# Mutating an antibody Fv against leucine-rich repeat-containing protein 1

An arginine on a helix, met by a glutamate, a tyrosine and a tryptophan of the starting antibody, marks this site on leucine-rich repeat-containing protein 1 from Platyhelminthes. All structures and binding outcomes here are computed, and none comes from an assay.

Target: MFTCLPFVKPCGKQIDHIDRRHAKLDQVPDEVLRSFRTLEECRLDANQIKELPKARNFFRLERIRYLTLSDNDLTRIPPGLGNFSQLVELDISRNDISELPPSIRLCDSLQIIDISNNPLQR

Starting design: VH: QVQLVESGPALVKPTQTLTLTCSFSGFSLSTEGVEVSWIRQPPGKALEWLALIDYDDDKYYSSSLKTRLTISKDTSKSQVVLTMTNMDPVDTATYYCARTNWDWGGPLGGFDLWGRGTLVTVSS VL: QPVLTQPPSASGTPGQRVTISCSGSSSSVSNIRASWYQQVPGTAPKLLIYGATKRASGVPDRFSGSKSATSASLAISGLQSEDEADYYCAALSDDDSDPYVFGGGTKLTVL

Predicted starting complex, target first:
Amino acid sequence: MFTCLPFVKPCGKQIDHIDRRHAKLDQVPDEVLRSFRTLEECRLDANQIKELPKARNFFRLERIRYLTLSDNDLTRIPPGLGNFSQLVELDISRNDISELPPSIRLCDSLQIIDISNNPLQR
Amino acid sequence: QVQLVESGPALVKPTQTLTLTCSFSGFSLSTEGVEVSWIRQPPGKALEWLALIDYDDDKYYSSSLKTRLTISKDTSKSQVVLTMTNMDPVDTATYYCARTNWDWGGPLGGFDLWGRGTLVTVSS
Amino acid sequence: QPVLTQPPSASGTPGQRVTISCSGSSSSVSNIRASWYQQVPGTAPKLLIYGATKRASGVPDRFSGSKSATSASLAISGLQSEDEADYYCAALSDDDSDPYVFGGGTKLTVL
């Protein structure tokens, strides 16, 4: 358990999970990106998110293990998905995604994946 | 053939502005995830990252040097340009440009392609 | 200011295994995912390892990378005379202002 030191570096609460399902979101909340050092679980299912953050920002979530984004309006996943080396669960079902980034093959920890109900061309 | 080549002056006087050009071929800086960086190495010393520009025209600068650096690109000419103001003898180094690609085969990528470097000497 | 620390030198004899470490500064409380470069004097650096453990194309399997919570390591097994070079680690910085940082470099001597 780490205690954040004041005045050395910006240090928010140690957030390891964020659940904003059914929250009428149209974008990934800033709190997700601000928590990149500690976040392990992110649930954003059933929103209206059309676009994920830029790859350089989004794939800094290097501790992420559980990521669910089902039932949104996504059309693509940015490149760099393989940077999620600890990712165990990915649910991007019920979106409008036409293809996956090639780096998905590098997600060595992935055990649960749901890509159903997308217009994938393969 | 995939390559990068640095060009610019070999000798610069103190206080002058250095302009370096990275000309590349075999890839496009319009490709999503692609970045070009400038990295320098004083003789006999360690590598130091300076700046990058990405496919989206986002620019990042070394925090210690950011007031002296400007990076830009011309995608149609396959060029990236670095400008460094107020040169000092301690800035004598070999200057490299290098490519990274976030979706290039690995989780964090790396500088997978380097130019040969160009030596810039800062001396009166 | 983020810093990556490497030993300034390392040595070994042909056939031995040598390990070079790379550790993060005060902001590193998580895994370090480094890339590693070989620089023969007078030449540009060459990528050996990315993502802490993945070998770049054309790199012999006697080069390997590993990581722990606070550090990364490059290992060279079956050391050969042509491995004599400078070795650098680099990592994505935890500081939002500086996306990349290099270590200070390690001069490897083959005895």

Numbering is sequential along each chain and follows no antibody scheme. Antibody residues are labelled VH or VL, and unlabelled residues, such as that arginine, Arg56, belong to the target.

1. The first step puts tyrosine in place of VL Ser30, which grazes Glu62, and proline in place of VL Asp94, which grazes Phe36, Arg37 and Arg60. Predicted binding is about the same, and the starting design remains the running best. The tyrosine lies against Arg37 and Glu62, while the proline meets Phe36 and hydrogen-bonds through its backbone to Arg60. VL Arg33 loses its bond to the Asn83 backbone, perhaps offsetting these gains.

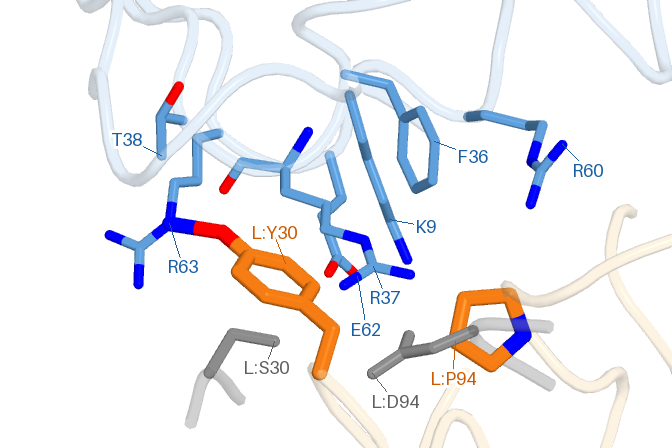
Tyrosine in place of VL Ser30 and proline in place of VL Asp94 (old side chains gray, new orange) appear with target Phe36, Arg37, Arg60 and Glu62 (blue). The close-ups each come from a single predicted structure, whose polar contacts are dashed; some don't hold up in repeat predictions, and the text doesn't count them.

2. Tyrosine goes in place of VL Arg33, which forms a salt bridge with Glu62 and hydrogen bonds with Asn83 and Ser85. With it come glycine in place of VL Ser93, which brushes Arg60, and valine in place of VH Gly106, which has no lasting contact. The variant is a poorer predicted binder. The tyrosine bonds only to Asn83, and although the glycine backbone bonds to Arg60, VL Asp96 loses its bridge there. The lost charge pairs may be responsible.

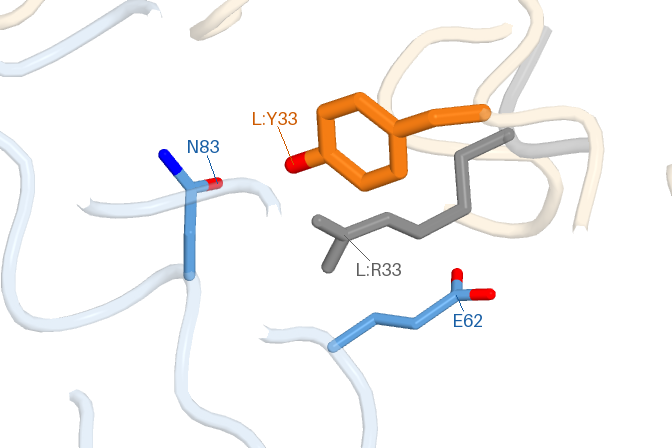
Tyrosine in place of VL Arg33 is shown with target Glu62 and Asn83.

3. Phenylalanine goes in place of both VL Arg33, the partner of Glu62, and VL Asn31, which skims that residue. Glutamate goes in place of VH Asp103, which touches Pro79 and bonds to Gly80 and Ser103. By the score, little changes. The antibody shifts, VL Phe33 meets Phe59 and Asn83, VL Phe31 finds no partner, and the glutamate only grazes Pro79. New packing may compensate for lost polar bonds.

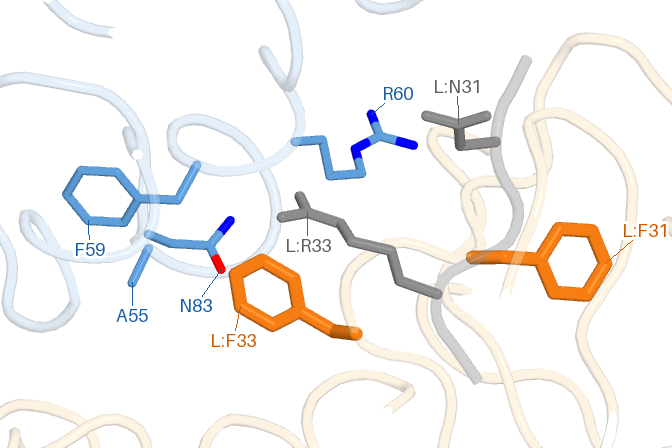
Phenylalanines in place of VL Arg33 and VL Asn31 are shown with target Phe59, Arg60 and Asn83.

4. This step puts glutamate in place of VH Asp58, which pairs with Lys54, asparagine in place of VL Asp96, which pairs with Arg60, and alanine in place of the noncontacting VH Gly105. The model finds binding about equally likely. Glutamate keeps the Lys54 bridge, suggesting that either acid fits, while the other new residues make no steady contact. The VL Asp96 bridge appears dispensable.

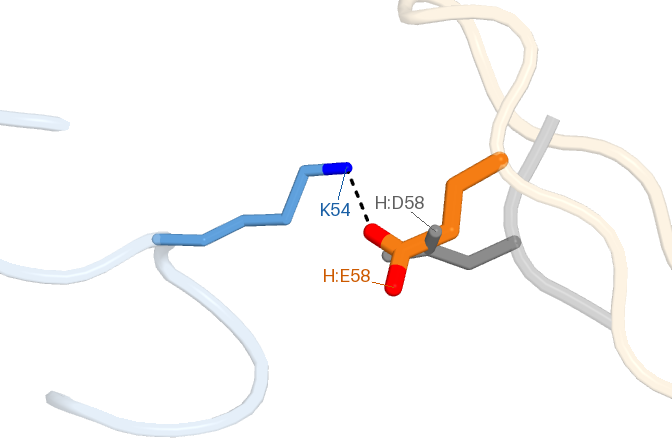
Glutamate in place of VH Asp58 is shown with target Lys54.

5. The same partners of Lys54 and Arg60 change again, with tryptophan in place of VH Asp58 and asparagine in place of VL Asp96. Threonine goes in place of VH Pro107, which brushes Asn83. Predicted binding is weaker. Tryptophan rests against Lys54 but cannot balance its charge, and threonine loses touch with the target. Since step 4 tolerates the asparagine, suspicion falls on the VH mutations, especially the lost acid.

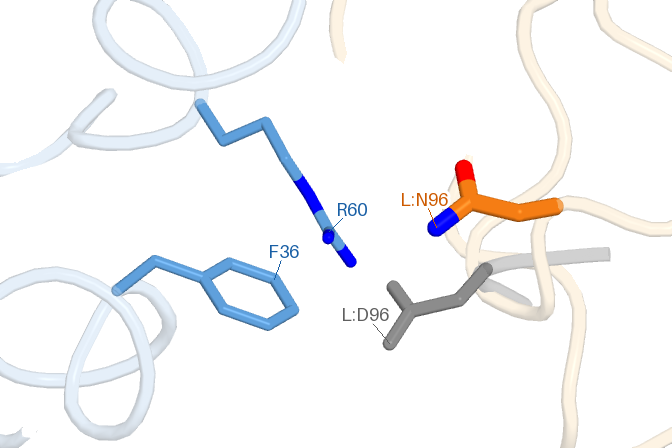
Asparagine in place of VL Asp96 is shown with target Phe36 and Arg60.

6. Leucine goes in place of VH Glu35, which bridges to Arg56, and tryptophan in place of VH Asp56, which bridges to Lys54. By the model, this variant is far less likely to bind. It cannot be placed reliably on the target, so its contacts are unknown. Taking acids away from two basic residues is a plausible cause, though the effects cannot be separated.

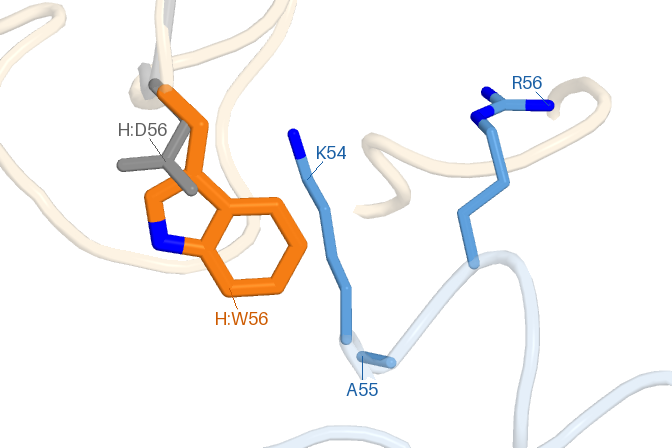
Tryptophan in place of VH Asp56 is overlaid on the earlier pose with target Lys54, Ala55 and Arg56.

7. Methionine goes in place of VH Tyr55, which grazes Lys54, with aspartate in place of VH Gly105 and valine in place of VL Ser27, neither in steady contact. The result is inferior by the score. Of the new residues only valine engages, through a backbone bond to Arg37. The antibody moves and VH Asp103 loses its hold on Pro79 and Gly80, which may outweigh the contacts gained.

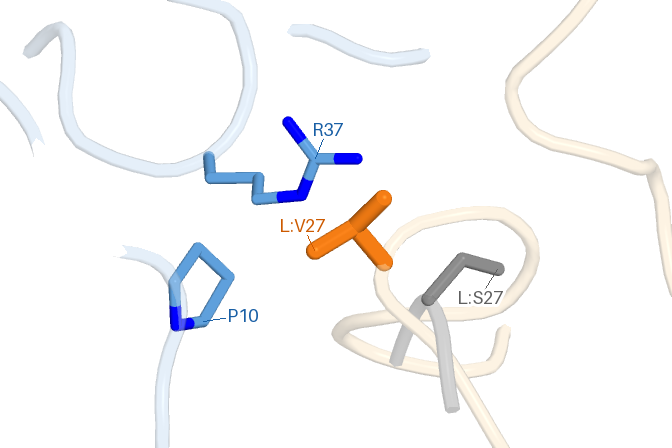
Valine in place of VL Ser27 is shown with target Pro10 and Arg37.

8. Phenylalanine goes in place of VH Tyr60, which lies against Arg56. Serine in place of VH Pro107 and aspartate in place of VL Pro99 alter light contacts with Asn83 and Arg56, respectively. Predicted binding holds level. Phenylalanine keeps the packing, so the hydroxyl seems unnecessary, while the other two make no steady contact. VL Asp98 takes over the Arg60 bridge and VH Trp102 the Gly80 bond, apparently even exchanges.

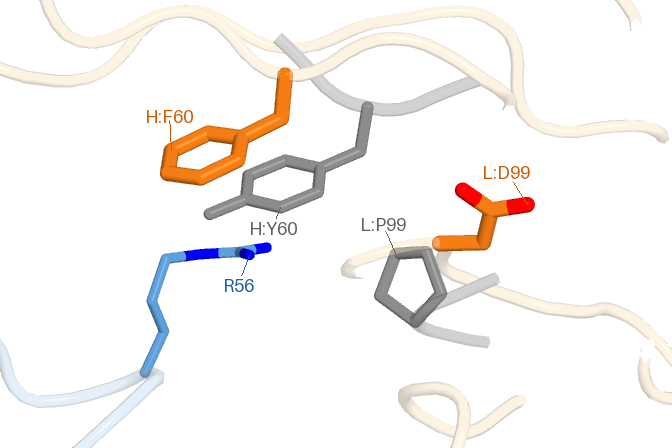
Phenylalanine in place of VH Tyr60 and aspartate in place of VL Pro99 are shown with target Arg56.

9. The mutations are glycine in place of VH Leu52, which skims Arg56, and valine in place of VH Pro107, which skims Asn83. The variant is a comparable predicted binder. Glycine makes no contact, but valine settles against Arg56 and bonds through its backbone to Asn83, possibly making up for the missing leucine.

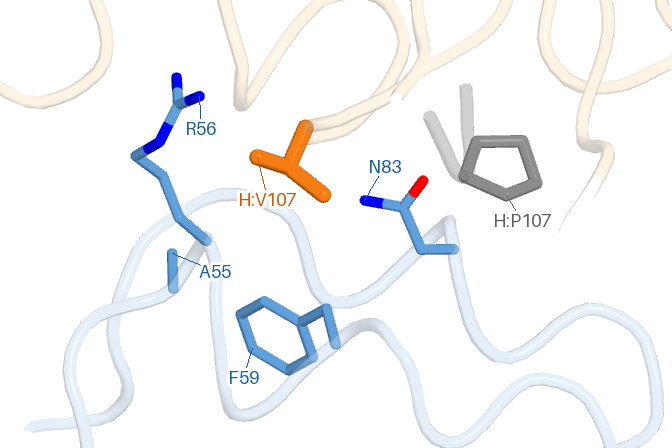
Valine in place of VH Pro107 is shown with target Arg56 and Asn83.

10. Tyrosine goes in place of both VH Trp102, which lies against Arg56 and Asn83, and VL Arg33, which bridges to Glu62. Alanine goes in place of VL Pro99, at the edge of Arg56. The score hardly moves. VH Tyr102 meets Ala55 and Pro79, VL Tyr33 keeps the Glu62 packing and Ser85 bond, and alanine still grazes Arg56. Another aromatic ring thus seems acceptable at VH 102.

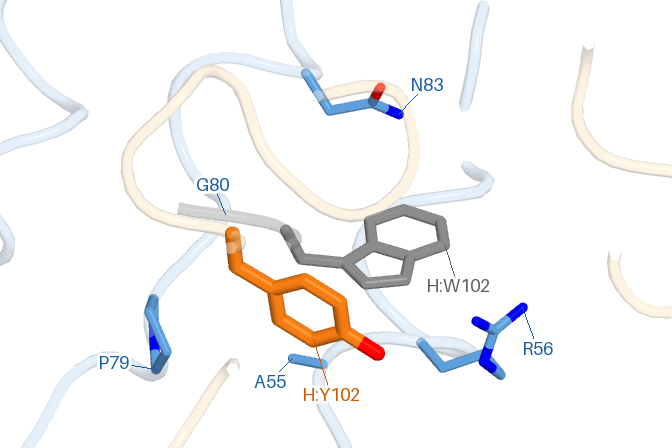
Tyrosine in place of VH Trp102 is shown with target Ala55, Arg56, Pro79 and Asn83.

11. Lysine goes in place of VH Asp58, a partner of Lys54. Leucine goes in place of both VH Trp102, which contacts Arg56 and Asn83, and the noncontacting VH Gly105. Predicted binding is weaker, and no dependable pose emerges. Repulsion from Lys54 would fit steps 4 and 5, but either leucine could also contribute.

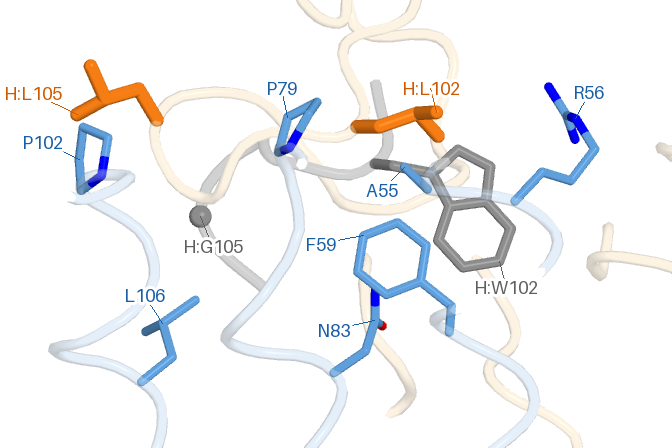
Leucines in place of VH Trp102 and VH Gly105 are shown with target Arg56, Phe59, Pro79 and Asn83.

12. This step puts phenylalanine in place of VH Asp54, another partner of Lys54, and tyrosine in place of VL Asp94, which brushes Phe36, Arg37 and Arg60. Modelled binding is much the same. Phenylalanine meets Ala55, while tyrosine lies against Phe36 and bonds through its backbone to Arg60. The added packing may balance the loss of both the VH Asp54 bridge and that between VL Arg33 and Glu62.

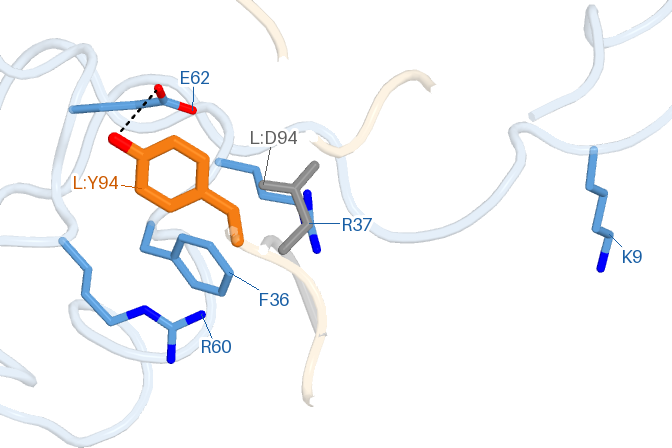
Tyrosine in place of VL Asp94 is shown with target Phe36, Arg37 and Arg60.

13. Phenylalanine goes in place of VL Arg33, the Glu62 partner, asparagine in place of the noncontacting VL Asp98, and methionine in place of VL Tyr100, which grazes Arg56. The variant is about equal by the score, so the starting design is still the running best. In a shifted pose, phenylalanine rests against Phe59, Arg60 and Asn83, while the other two add no contact. As in step 3, packing seems to substitute for polar bonds.

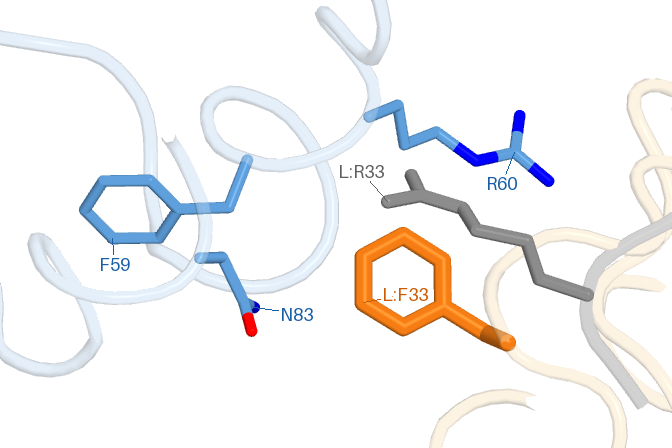
Phenylalanine in place of VL Arg33 is shown with target Phe59, Arg60 and Asn83.

14. Tyrosine goes in place of the noncontacting VH Asn101, and glutamate in place of VH Asp103, which contacts Pro79, Gly80 and Ser103. The variant is a better predicted binder and becomes the running best. Glutamate keeps those contacts, adding packing against Pro101 and Ser103 and a bond to the Ser103 backbone. Elsewhere, VL Tyr100 bonds to Arg56. Longer reach may help, yet the same glutamate makes little contact in step 3. The tyrosine, itself without a steady target contact, may shape the loop, so neither mutation earns sole credit.

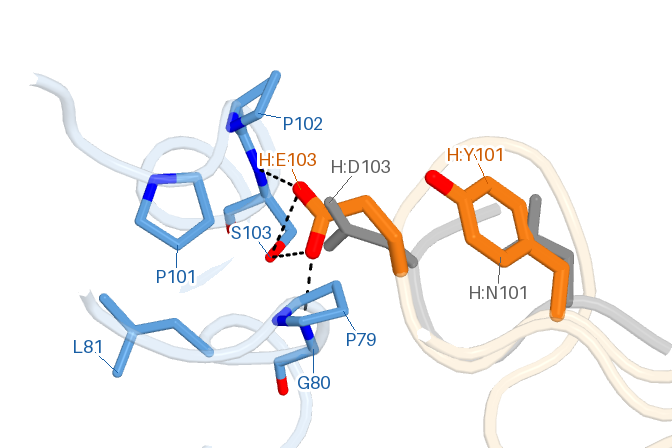
Glutamate in place of VH Asp103 and tyrosine in place of VH Asn101 are shown with target Pro79, Gly80, Pro101 and Ser103.

15. Tyrosine goes in place of VH Gly33, which skims Pro79, phenylalanine in place of VL Lys54, which now skims Gly82 and Leu106, and glutamine in place of the noncontacting VL Asp95. The model rates this less likely to bind than the running best. Neither new VL residue engages. The tyrosine lies against Pro79, while VH Glu32 loses both Pro79 and its bridge to Arg76. The ring may crowd out a useful neighbour, even though VH Asp56 picks up Arg76.

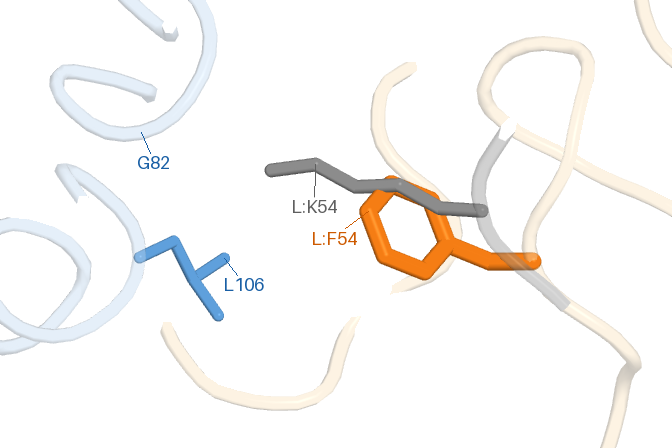
Phenylalanine in place of VL Lys54 is shown with target Gly82 and Leu106.

16. Aspartate goes in place of VL Asn31, which grazes Glu62 and Arg63, and asparagine in place of VL Arg33, which now touches Glu62 and bonds to Asn83. Glycine goes in place of VL Pro99, which brushes Arg56. Predicted binding is stronger, and all three mutations join the running best. The aspartate bridges to Arg63, while the asparagine touches the target only lightly. Glycine makes no contact, but adjacent VL Asp98 now bonds to Arg56 and bridges to Arg60. A more negative, more flexible VL surface probably suits these arginines, despite some bonds lost elsewhere.

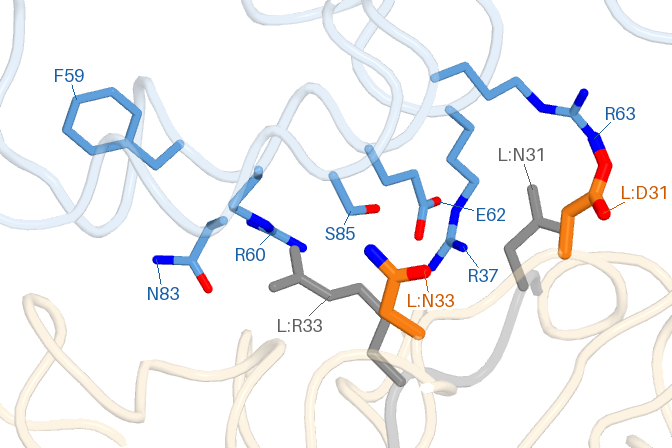
Asparagine in place of VL Arg33 and aspartate in place of VL Asn31 are shown with target Glu62, Arg63, Asn83 and Ser85.

17. Tyrosine goes in place of VL Ser28, which grazes Arg37, serine in place of the noncontacting VL Ile32, and asparagine in place of VL Asp98, which holds Arg56 and Arg60. The variant is superior by the score and becomes the running best. In a shifted pose, tyrosine lies against Phe36 and Arg37 and bonds to the Arg60 backbone, and serine brushes Glu62. Asparagine trades the salt bridge for packing against Arg56 and Arg60 and hydrogen bonds to Asn57 and Arg60. It makes no contact in step 13, so its role likely depends on the surrounding mutations.

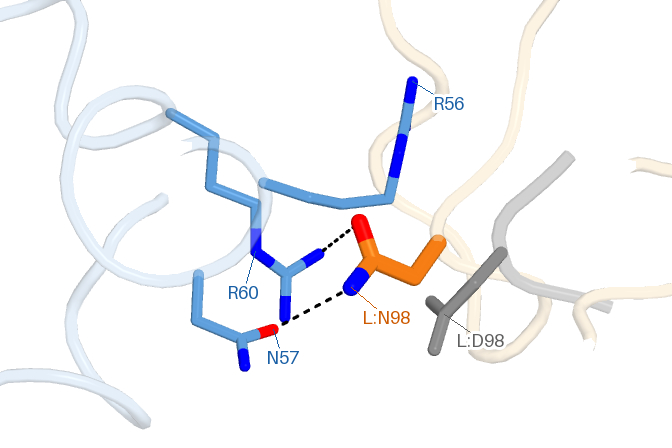
Asparagine in place of VL Asp98 is shown with target Arg56, Asn57 and Arg60.

The overall best design carries the mutations of steps 14, 16 and 17. It is a far better predicted binder than the start, with a confidently modelled interface.

Final design: VH: QVQLVESGPALVKPTQTLTLTCSFSGFSLSTEGVEVSWIRQPPGKALEWLALIDYDDDKYYSSSLKTRLTISKDTSKSQVVLTMTNMDPVDTATYYCARTYWEWGGPLGGFDLWGRGTLVTVSS VL: QPVLTQPPSASGTPGQRVTISCSGSSSYVSDSNASWYQQVPGTAPKLLIYGATKRASGVPDRFSGSKSATSASLAISGLQSEDEADYYCAALSDDDSNGYVFGGGTKLTVL

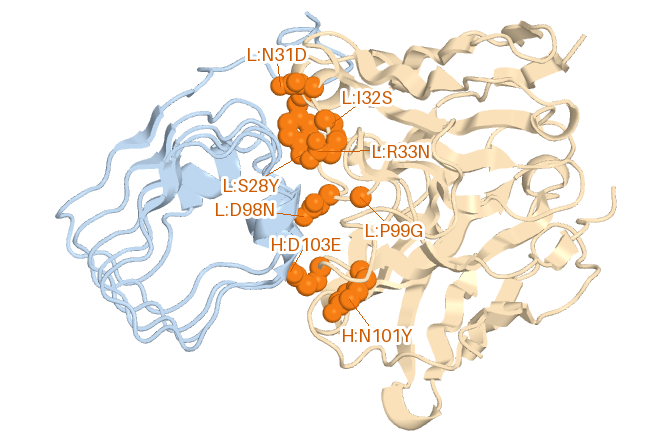
The final complex shows the target in pale blue and the antibody in pale orange, with side chains that differ from the start as orange spheres.

The predictions favor acids facing the target's basic residues: VH Glu35 at Arg56, VH Asp54, VH Asp56 and VH Asp58 around Lys54, VH Glu32 at Arg76, and VL Asp31 at Arg63. They also favor keeping aromatic rings around Arg56, at VH 60, VH 102 and VL 100. Glutamate at VH 103, accompanied by tyrosine at VH 101, reaches the Gly80 and Ser103 backbones, while VH Trp104 and VH Leu108 cover the surface around Pro102 and Leu106. On VL, the favored combination has tyrosine at 28 against Phe36 and Arg37, with small hydrogen-bonding amides at 33 and 98.

The predictions discourage replacing VH Glu35 and VH Asp56 together with hydrophobic residues, putting tryptophan or lysine at VH 58, and adding bulk beside VH Glu32. Each of these lessons comes from mutations made in groups, so it applies most safely in the same surroundings.